The starting design was a nanobody modelled against a thioredoxin family protein from Campylobacter hepaticus, with its three binding loops (CDRs) lying mainly along a helical face of the target. Every structure and binding effect described here came from computation, and none was measured.

Target: MVKVLGLGCISCKTLYVKLQKLIEELNLDVKLIYITDLKLIASYNITTMPILIINEKVICYGRIPNDEKLKEFVLNNIKK

Starting nanobody: QVQLAETGGGLVQPGGARTLSCAASESILSFVLMGWYRQAPGKPRELVAEIYLEGEINYGDSLKGRFTISRDNAANTVNLQMNNLAPEDTALYYCNAIQFRDHRVLRYWGQGTQVTVSS

Structure prediction before any mutation:
Amino acid sequence: MVKVLGLGCISCKTLYVKLQKLIEELNLDVKLIYITDLKLIASYNITTMPILIINEKVICYGRIPNDEKLKEFVLNNIKK
Amino acid sequence: QVQLAETGGGLVQPGGARTLSCAASESILSFVLMGWYRQAPGKPRELVAEIYLEGEINYGDSLKGRFTISRDNAANTVNLQMNNLAPEDTALYYCNAIQFRDHRVLRYWGQGTQVTVSS
Repeated sequence: MVKVLGLGCISCKTLYVKLQKLIEELNLDVKLIYITDLKLIASYNITTMPILIINEKVICYGRIPNDEKLKEFVLNNIKK
Repeated sequence: QVQLAETGGGLVQPGGARTLSCAASESILSFVLMGWYRQAPGKPRELVAEIYLEGEINYGDSLKGRFTISRDNAANTVNLQMNNLAPEDTALYYCNAIQFRDHRVLRYWGQGTQVTVSS
């Protein structure tokens, strides 16, 4: 499960779109969701969005990684 | 209902230049990503160029420096400047737009405009 936490900022939308393109291009069997629930976001105690979470682990926040690093993050963390 | 309309196609001599334009039925600032794809007969559709709302640009692997994508906010278009055209650039060129609305990614395609490079 790949989650993007954000409130609709341009960076948040861009991260989500980049992840969807990556999942499609690599034909990955993973679910991508966008979360705007304020209580859930606050529970991570992270004030800078977007927040990227893969399999319940916070991978990065505040910035969109470059395309190569984003690919690395996804491929290394979608394993169970 | 978003509609995309491509213009600027036609017949071009080798080494020539052409600018394609993609007009949208709503503000191009509502799209997270807009771009150009092309498809030659018997070949898969391939990315030519794309531009994110925040300004990041990507080009297709085989196009190395000959093509330039840009956004014209006054005209409400995304444009593809093609230079030094060769017969291998002959294809149907499609505009593509990606919108993030209501927690969903929405994809739109134009009808395409033909670019034909002949000797």

Residues are numbered sequentially along each chain, without an antibody numbering scheme. In CDR1, Val32 lay against the target's Lys13, Thr14 and Val17, and Leu33 against its Lys21. In CDR2, Glu50 and Glu56 formed salt bridges with the target's Lys21 and Lys18, Tyr52 covered Thr14 and Lys18, and Leu53 and Glu54 met Ile10. In CDR3, Ile98 touched the target's Val17, while Phe100, His103 and Val105 spread over Lys13, Tyr16, Gln20 and the strand residue Tyr34. The binder's Arg107 paired with the target's Glu24.

Each step made one or more substitutions in the parent, the best design up to that point, and was judged against it.

## Step 1: S30D

The substitution S30D, in CDR1, had a positive predicted effect. Neither serine nor aspartate kept a steady contact with the target, so the contacts did not explain the gain. Asp30 was carried forward.

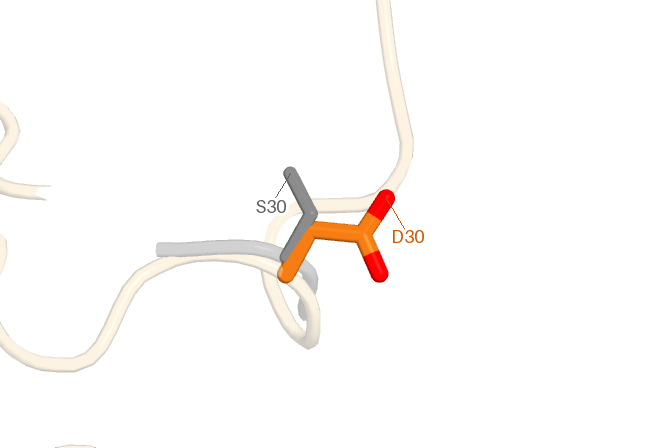
S30D, with no target residue near enough to draw; close-ups show the old side chain in gray, the new in orange and target residues in blue. The close-ups each come from a single predicted structure, whose polar contacts are dashed; a bond that most other predictions lack is treated as absent in the text.

## Step 2: F100Y

For F100Y, in CDR3, the predicted effect was neutral. Tyrosine met the target's Lys13, Tyr16 and Tyr34 just as phenylalanine had, suggesting that the site had room for a hydroxyl. Elsewhere, contacts shifted: the binder's Tyr52 gained a hydrogen bond to the target's Asp67, for example, while Arg107 lost its salt bridge. The parent was retained.

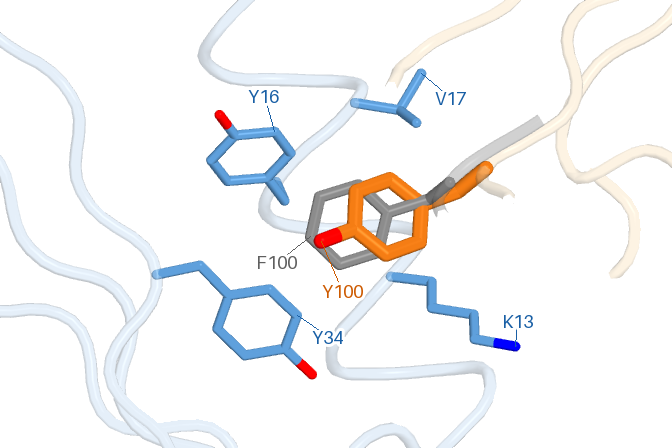
F100Y beside the target's Lys13, Tyr16, Val17 and Tyr34.

## Step 3: F100W

F100W gave a negative predicted effect. Tryptophan reached the same target residues, Lys13, Tyr16 and Tyr34, so its extra bulk found no new partner. A double ring may fit this site less comfortably than a single one, although the contacts did not show why. Phe100 stayed.

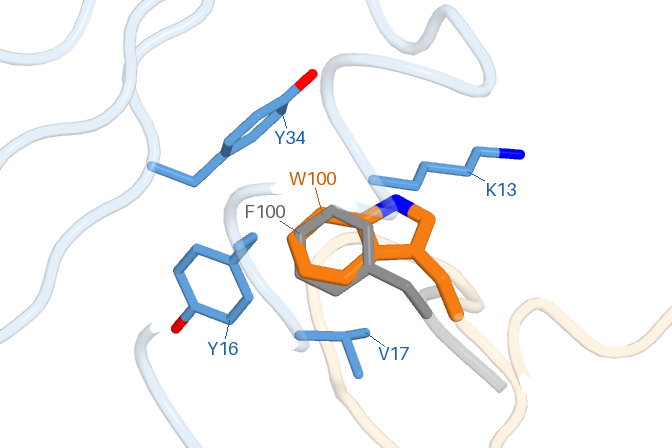
F100W with target residues Lys13, Tyr16, Val17 and Tyr34.

## Step 4: E56R

With E56R, in CDR2, the predicted effect was strongly negative. Glu56 had paired with the target's Lys18 while lying near the like-charged Asp67. Arginine might have suited the aspartate, but the variant could not be placed reliably on the target. Repulsion from Lys18 was a likely cause, and the substitution was dropped.

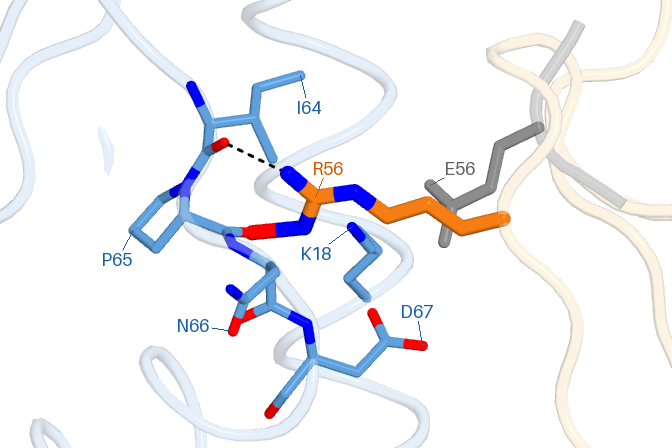
E56R near the target's Lys18, Ile64 and Asp67.

## Step 5: E54Q

The predicted effect of E54Q, also in CDR2, was negative. In the parent, Glu54 touched the target's Ile10 and hydrogen-bonded to both the side chain and the backbone of Ser11. Glutamine lay against both residues but lost the backbone bond. A carboxylate is a stronger acceptor than an amide and may suit this polar spot better. Glu54 was kept.

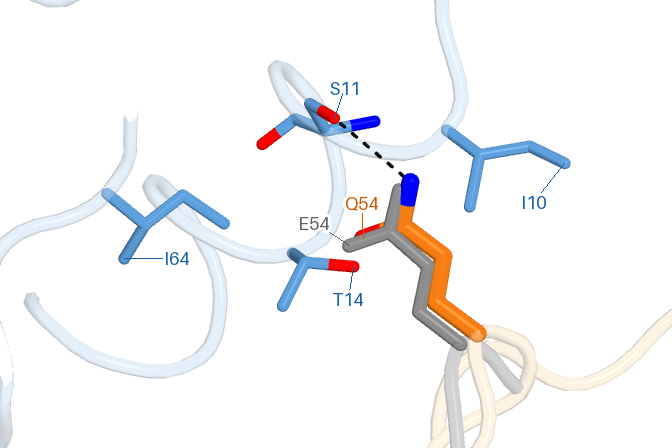
E54Q with the target's Ile10, Ser11, Thr14 and Ile64.

## Step 6: Y52F

Y52F removed only a hydroxyl from CDR2, yet its predicted effect was strongly negative. Tyr52 had rested against the target's Thr14 and Lys18, and with phenylalanine no dependable binding arrangement emerged. The hydroxyl made no steady hydrogen bond to the target in the parent, so the contacts left the size of the loss unexplained. Tyrosine remained.

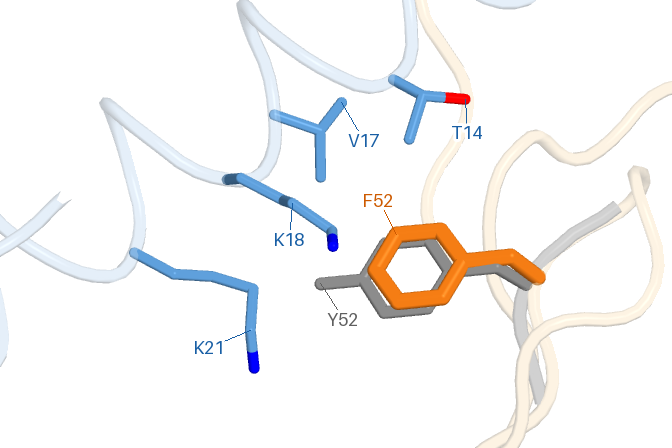
Y52F among target residues Thr14, Val17, Lys18 and Lys21.

## Step 7: H103L, V105F and R107Y

Together, the CDR3 substitutions H103L, V105F and R107Y had a positive predicted effect. Val105 had touched the target's Tyr16 and Gln20, whereas Phe105 spanned Lys13, Tyr16, Val17 and Tyr34. Position 103 moved from the target's Tyr34 to Thr36. Tyr107 gave up the arginine's salt bridge with Glu24 and instead lay against Gln20, forming a hydrogen bond with it.

Elsewhere, the binder's framework residue Tyr37 gained a hydrogen bond to the target's Lys21, and Phe100 lost touch with Tyr16. A ring at position 105 plausibly covered the aromatic and aliphatic surface better than valine, but this step could not separate the substitutions. All three entered the parent.

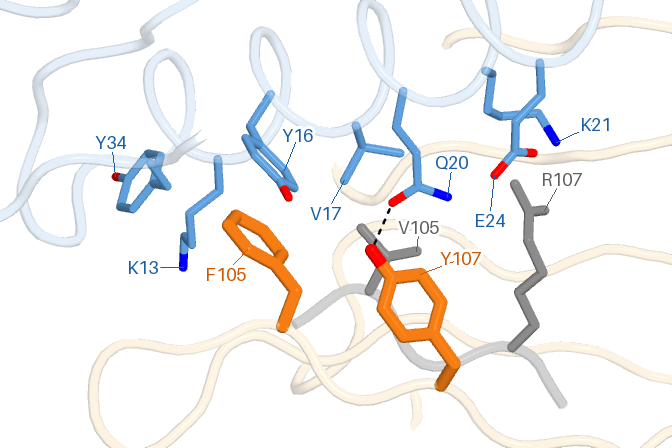
V105F and R107Y with the target's Lys13, Tyr16, Val17, Gln20, Glu24 and Tyr34.

## Step 8: L33W, E54W, L103Q and F105D

Combining L33W, E54W, L103Q and F105D produced a strongly negative predicted effect, and the model found no reliable fit. Tryptophans replaced Leu33, beside the target's Val17 and Lys21, and Glu54, beside Ile10. Glutamine replaced the leucine near Thr36, and aspartate put a charge where Phe105 had covered largely nonpolar surface. Crowding or a buried charge could each have been responsible. None was kept.

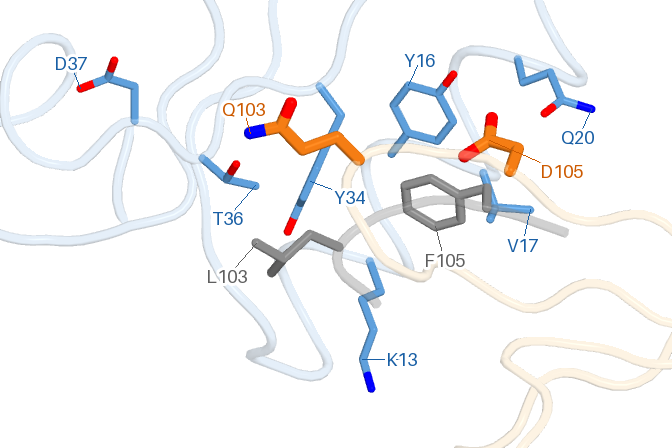
F105D and L103Q laid onto the parent's pose, near the target's Tyr16, Val17, Tyr34 and Thr36.

## Step 9: V32T, E54L and I98L

For V32T, E54L and I98L, one in each CDR, the predicted effect was again strongly negative, with no trustworthy complex. Val32 and Ile98 had both touched the target's Val17; threonine added polarity there, and leucine shifted the side chain's branch point. Leu54 removed the carboxylate near Ile10. The individual costs could not be told apart, and the parent stood.

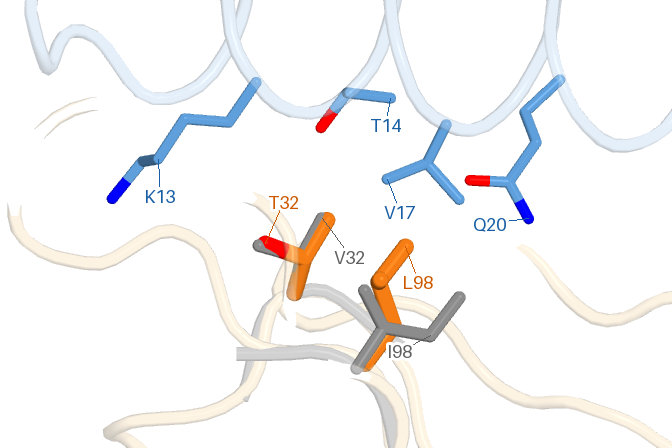
V32T and I98L laid onto the parent's pose, beside the target's Lys13, Thr14, Val17 and Gln20.

## Step 10: Y107F

Y107F was negative in its predicted effect. The ring still lay against the target's Gln20, but the hydrogen bond disappeared with the hydroxyl. This suggested that a ring next to that glutamine was better off with a polar group to offer it. Tyr107 stayed.

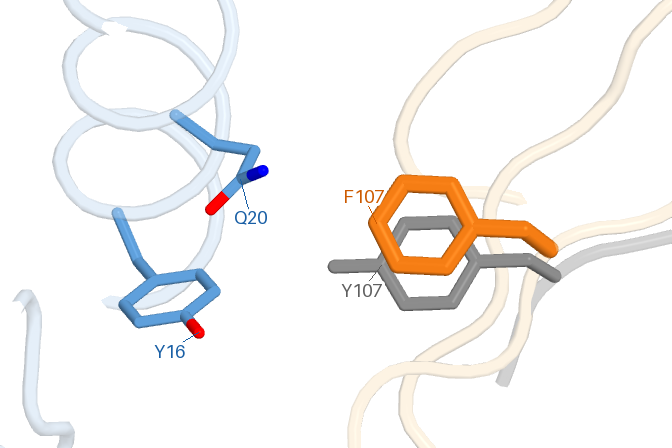
Y107F next to the target's Tyr16 and Gln20.

## Step 11: V32S, E50D and Y52R

A strongly negative predicted effect followed V32S, E50D and Y52R, and the binder's position became uncertain. Serine offered less surface than Val32 to the target's Lys13 and Val17. Aspartate shortened the acid that had reached Lys21, and arginine replaced the ring over Thr14, Val17 and Lys18 with a positive charge near lysines. Any of these might have contributed, and all were discarded.

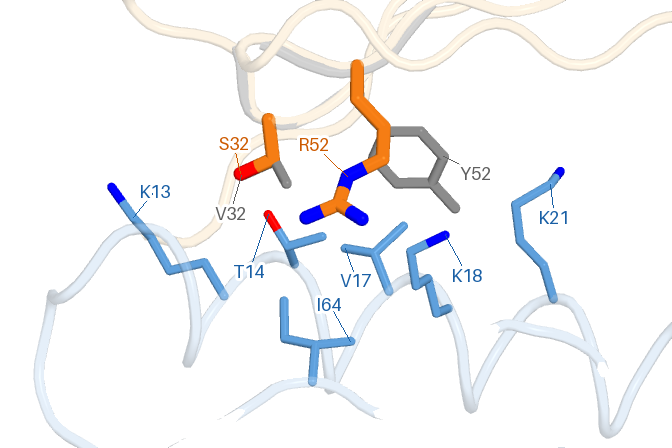
Y52R and V32S laid onto the parent's pose, with the target's Lys13, Thr14, Val17, Lys18 and Lys21.

## Step 12: E54D, L103Q, F105L and Y107K

The set E54D, L103Q, F105L and Y107K had a strongly negative predicted effect. It shortened the acid beside the target's Ile10, made the residue at Thr36 polar, and removed the rings facing Tyr16 and Gln20. No convincing complex remained to show which mattered most, so the loss belonged to the set as a whole. The parent was unchanged.

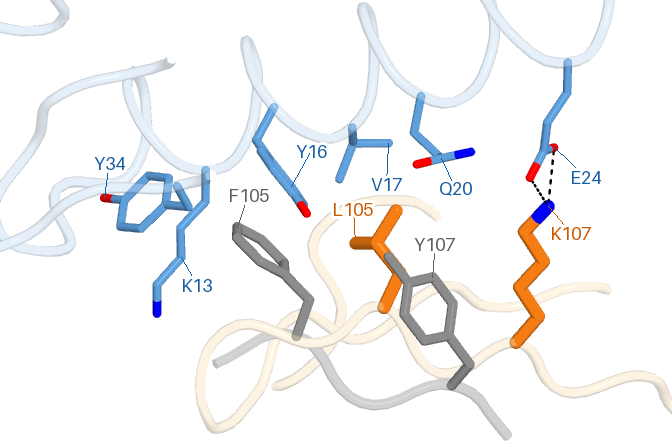
F105L and Y107K with the target's Lys13, Tyr16, Val17, Gln20, Glu24 and Tyr34.

## Step 13: L103H, R104E, F105L and Y107T

When CDR3 received L103H, R104E, F105L and Y107T, the predicted effect was strongly negative, and no placement was reliable. Histidine returned to position 103, the charge was reversed at position 104, which had no steady target contact, and threonine replaced the ring at the target's Gln20. As in steps 8 and 12, Phe105 was lost, which made it a suspect without isolating it. The set was rejected.

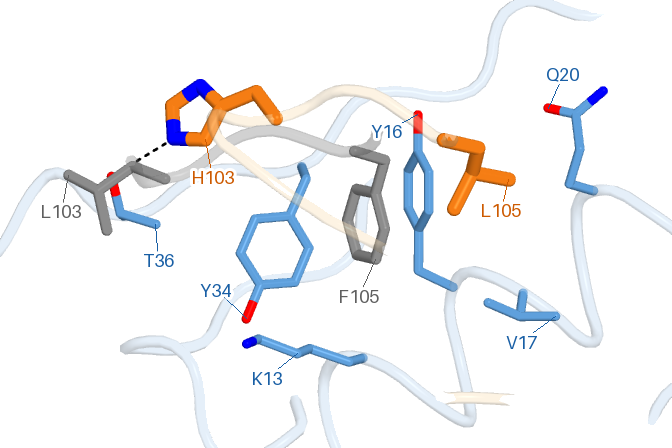
F105L and L103H near the target's Lys13, Tyr16, Val17, Tyr34 and Thr36.

## Step 14: N58R

N58R, in CDR2, brought a positive predicted effect. Asparagine had only grazed the target's Asp67, whereas the longer, positively charged arginine formed a salt bridge with Glu25. This new pairing apparently outweighed the loss of nonpolar contact between the target's Lys21 and the binder's Leu33 and Glu50. Arg58 joined the parent.

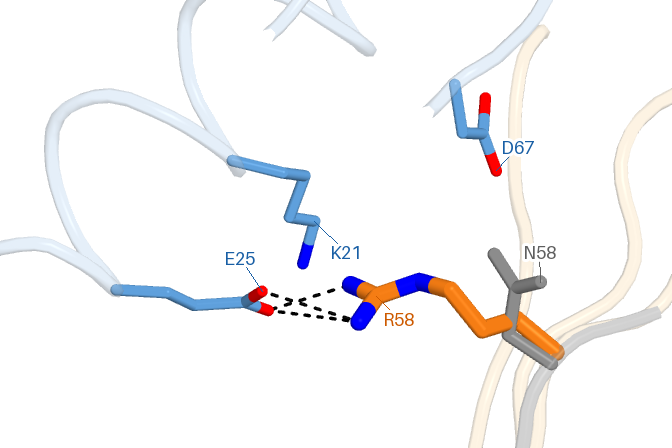
N58R with the target's Lys21, Glu25 and Asp67.

## Step 15: E56Q

The predicted effect of E56Q was neutral. Glutamine exchanged the salt bridge with the target's Lys18 for hydrogen bonds to Lys18 and Asp67, and removed the like-charge pairing with the latter. Gain and loss seemed to cancel. Read with step 4, this suggested that the position could do without a negative charge but not accept a positive one. The parent kept Glu56.

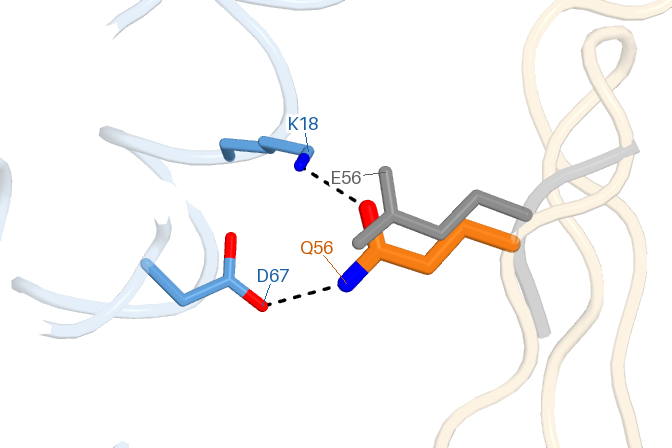
E56Q beside the target's Lys18 and Asp67.

## Step 16: L33V, E56Q, F100Y and Y107T

L33V, E56Q, F100Y and Y107T jointly had a positive predicted effect. Val33 kept the contact with the target's Val17, Gln56 hydrogen-bonded to Lys18, and Tyr100 stayed against Lys13 and Tyr34. Thr107 lost the hydrogen bond to Gln20 and scarcely reached it, while the binder's Glu50 settled back against Lys21.

E56Q and F100Y had each been neutral alone in earlier parents, and the contacts gave no clear source for the gain. The bond to Gln20 was evidently dispensable in this combination. All four substitutions were carried forward.

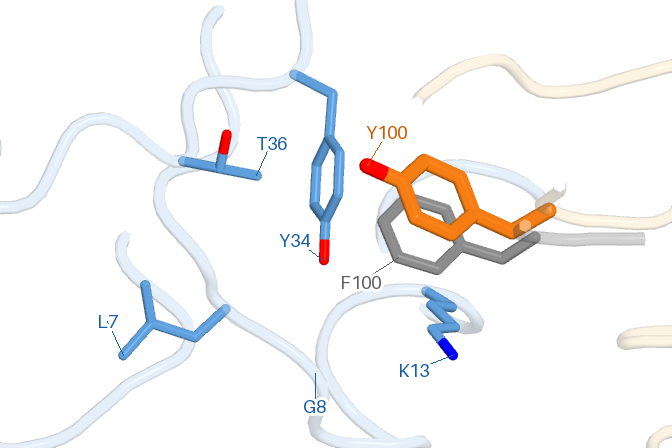
F100Y with the target's Leu7, Gly8, Lys13, Tyr34 and Thr36.

## Step 17: Y52P

For Y52P, the predicted effect was strongly negative, leaving no credible bound arrangement. Proline could not reproduce the tyrosine's coverage of the target's Thr14, Val17 and Lys18, and its constrained backbone may have distorted CDR2. Since phenylalanine had also fared badly, the position appeared to need the whole tyrosine side chain, which was retained.

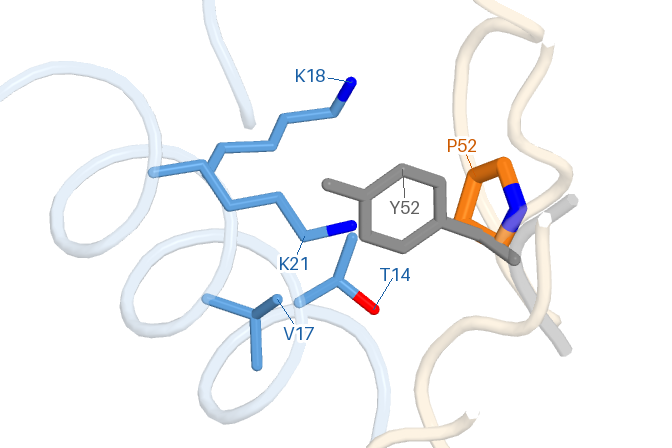
Y52P facing the target's Thr14, Val17, Lys18 and Lys21.

## Step 18: R58Y

R58Y had a negative predicted effect. Tyrosine lay against the target's Lys18 and Asp67 and hydrogen-bonded to the lysine, but the salt bridge with Glu25 was gone. Arginine had now outperformed both asparagine and tyrosine, suggesting that the charge pair was worth more than these other contacts. Arg58 stayed.

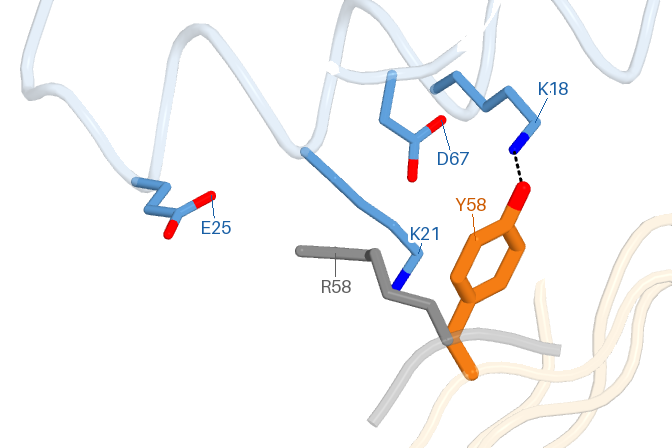
R58Y among the target's Lys18, Lys21, Glu25 and Asp67.

## Step 19: F105V

Restoring the original valine with F105V had a strongly negative predicted effect. Without the ring across the target's Lys13, Tyr16, Val17 and Tyr34, the complex could no longer be modelled with confidence. Valine had served in the starting design, so the interface had probably come to depend on phenylalanine as neighbouring residues changed. Phe105 was kept.

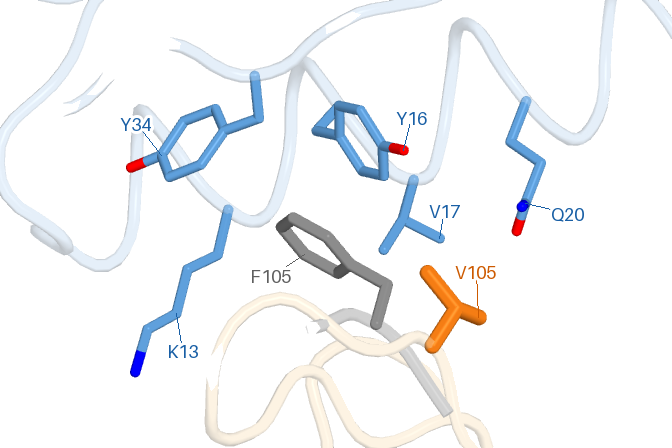
F105V with the target's Lys13, Tyr16, Val17, Gln20 and Tyr34.

## The resulting design

The best design was that of step 16, predicted to be far better than the start and modelled with a confident interface. It carried S30D, L33V, E56Q, N58R, F100Y, H103L, V105F and R107T.

Final nanobody: QVQLAETGGGLVQPGGARTLSCAASESILDFVVMGWYRQAPGKPRELVAEIYLEGQIRYGDSLKGRFTISRDNAANTVNLQMNNLAPEDTALYYCNAIQYRDLRFLTYWGQGTQVTVSS

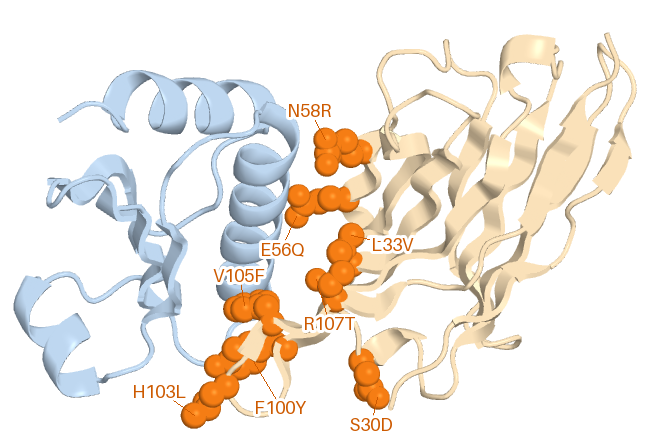
The final complex, with the target in pale blue, the binder in pale orange and side chains that differ from the start as orange spheres.

## What the predictions favored

The predictions favored a nonpolar core around the target's Val17, supplied by the binder's Val32, Val33 and Ile98, although none of these was tested alone. Flanking it were tyrosine at binder position 52, over Thr14, Val17 and Lys18, and phenylalanine at 105, over Lys13, Tyr16, Val17 and Tyr34. Position 100 suited a single aromatic ring, either phenylalanine or tyrosine.

Around this core, the preferred side chains complemented the target's polar groups: arginine at 58 for Glu25, glutamate or glutamine at 56 for Lys18, and glutamate at 54, beside Leu53 at the target's Ile10. The binder's Glu50 and Tyr37 held Lys21 in the final model. Position 107 accepted tyrosine or, in combination, threonine, and Asp30 helped for reasons the contacts did not reveal.

The predictions disfavored replacing Tyr52, even with phenylalanine, shrinking Phe105, putting tryptophan at 100 or phenylalanine at 107, neutralizing Glu54 or Arg58, and placing a positive charge at position 56, next to the target's Lys18.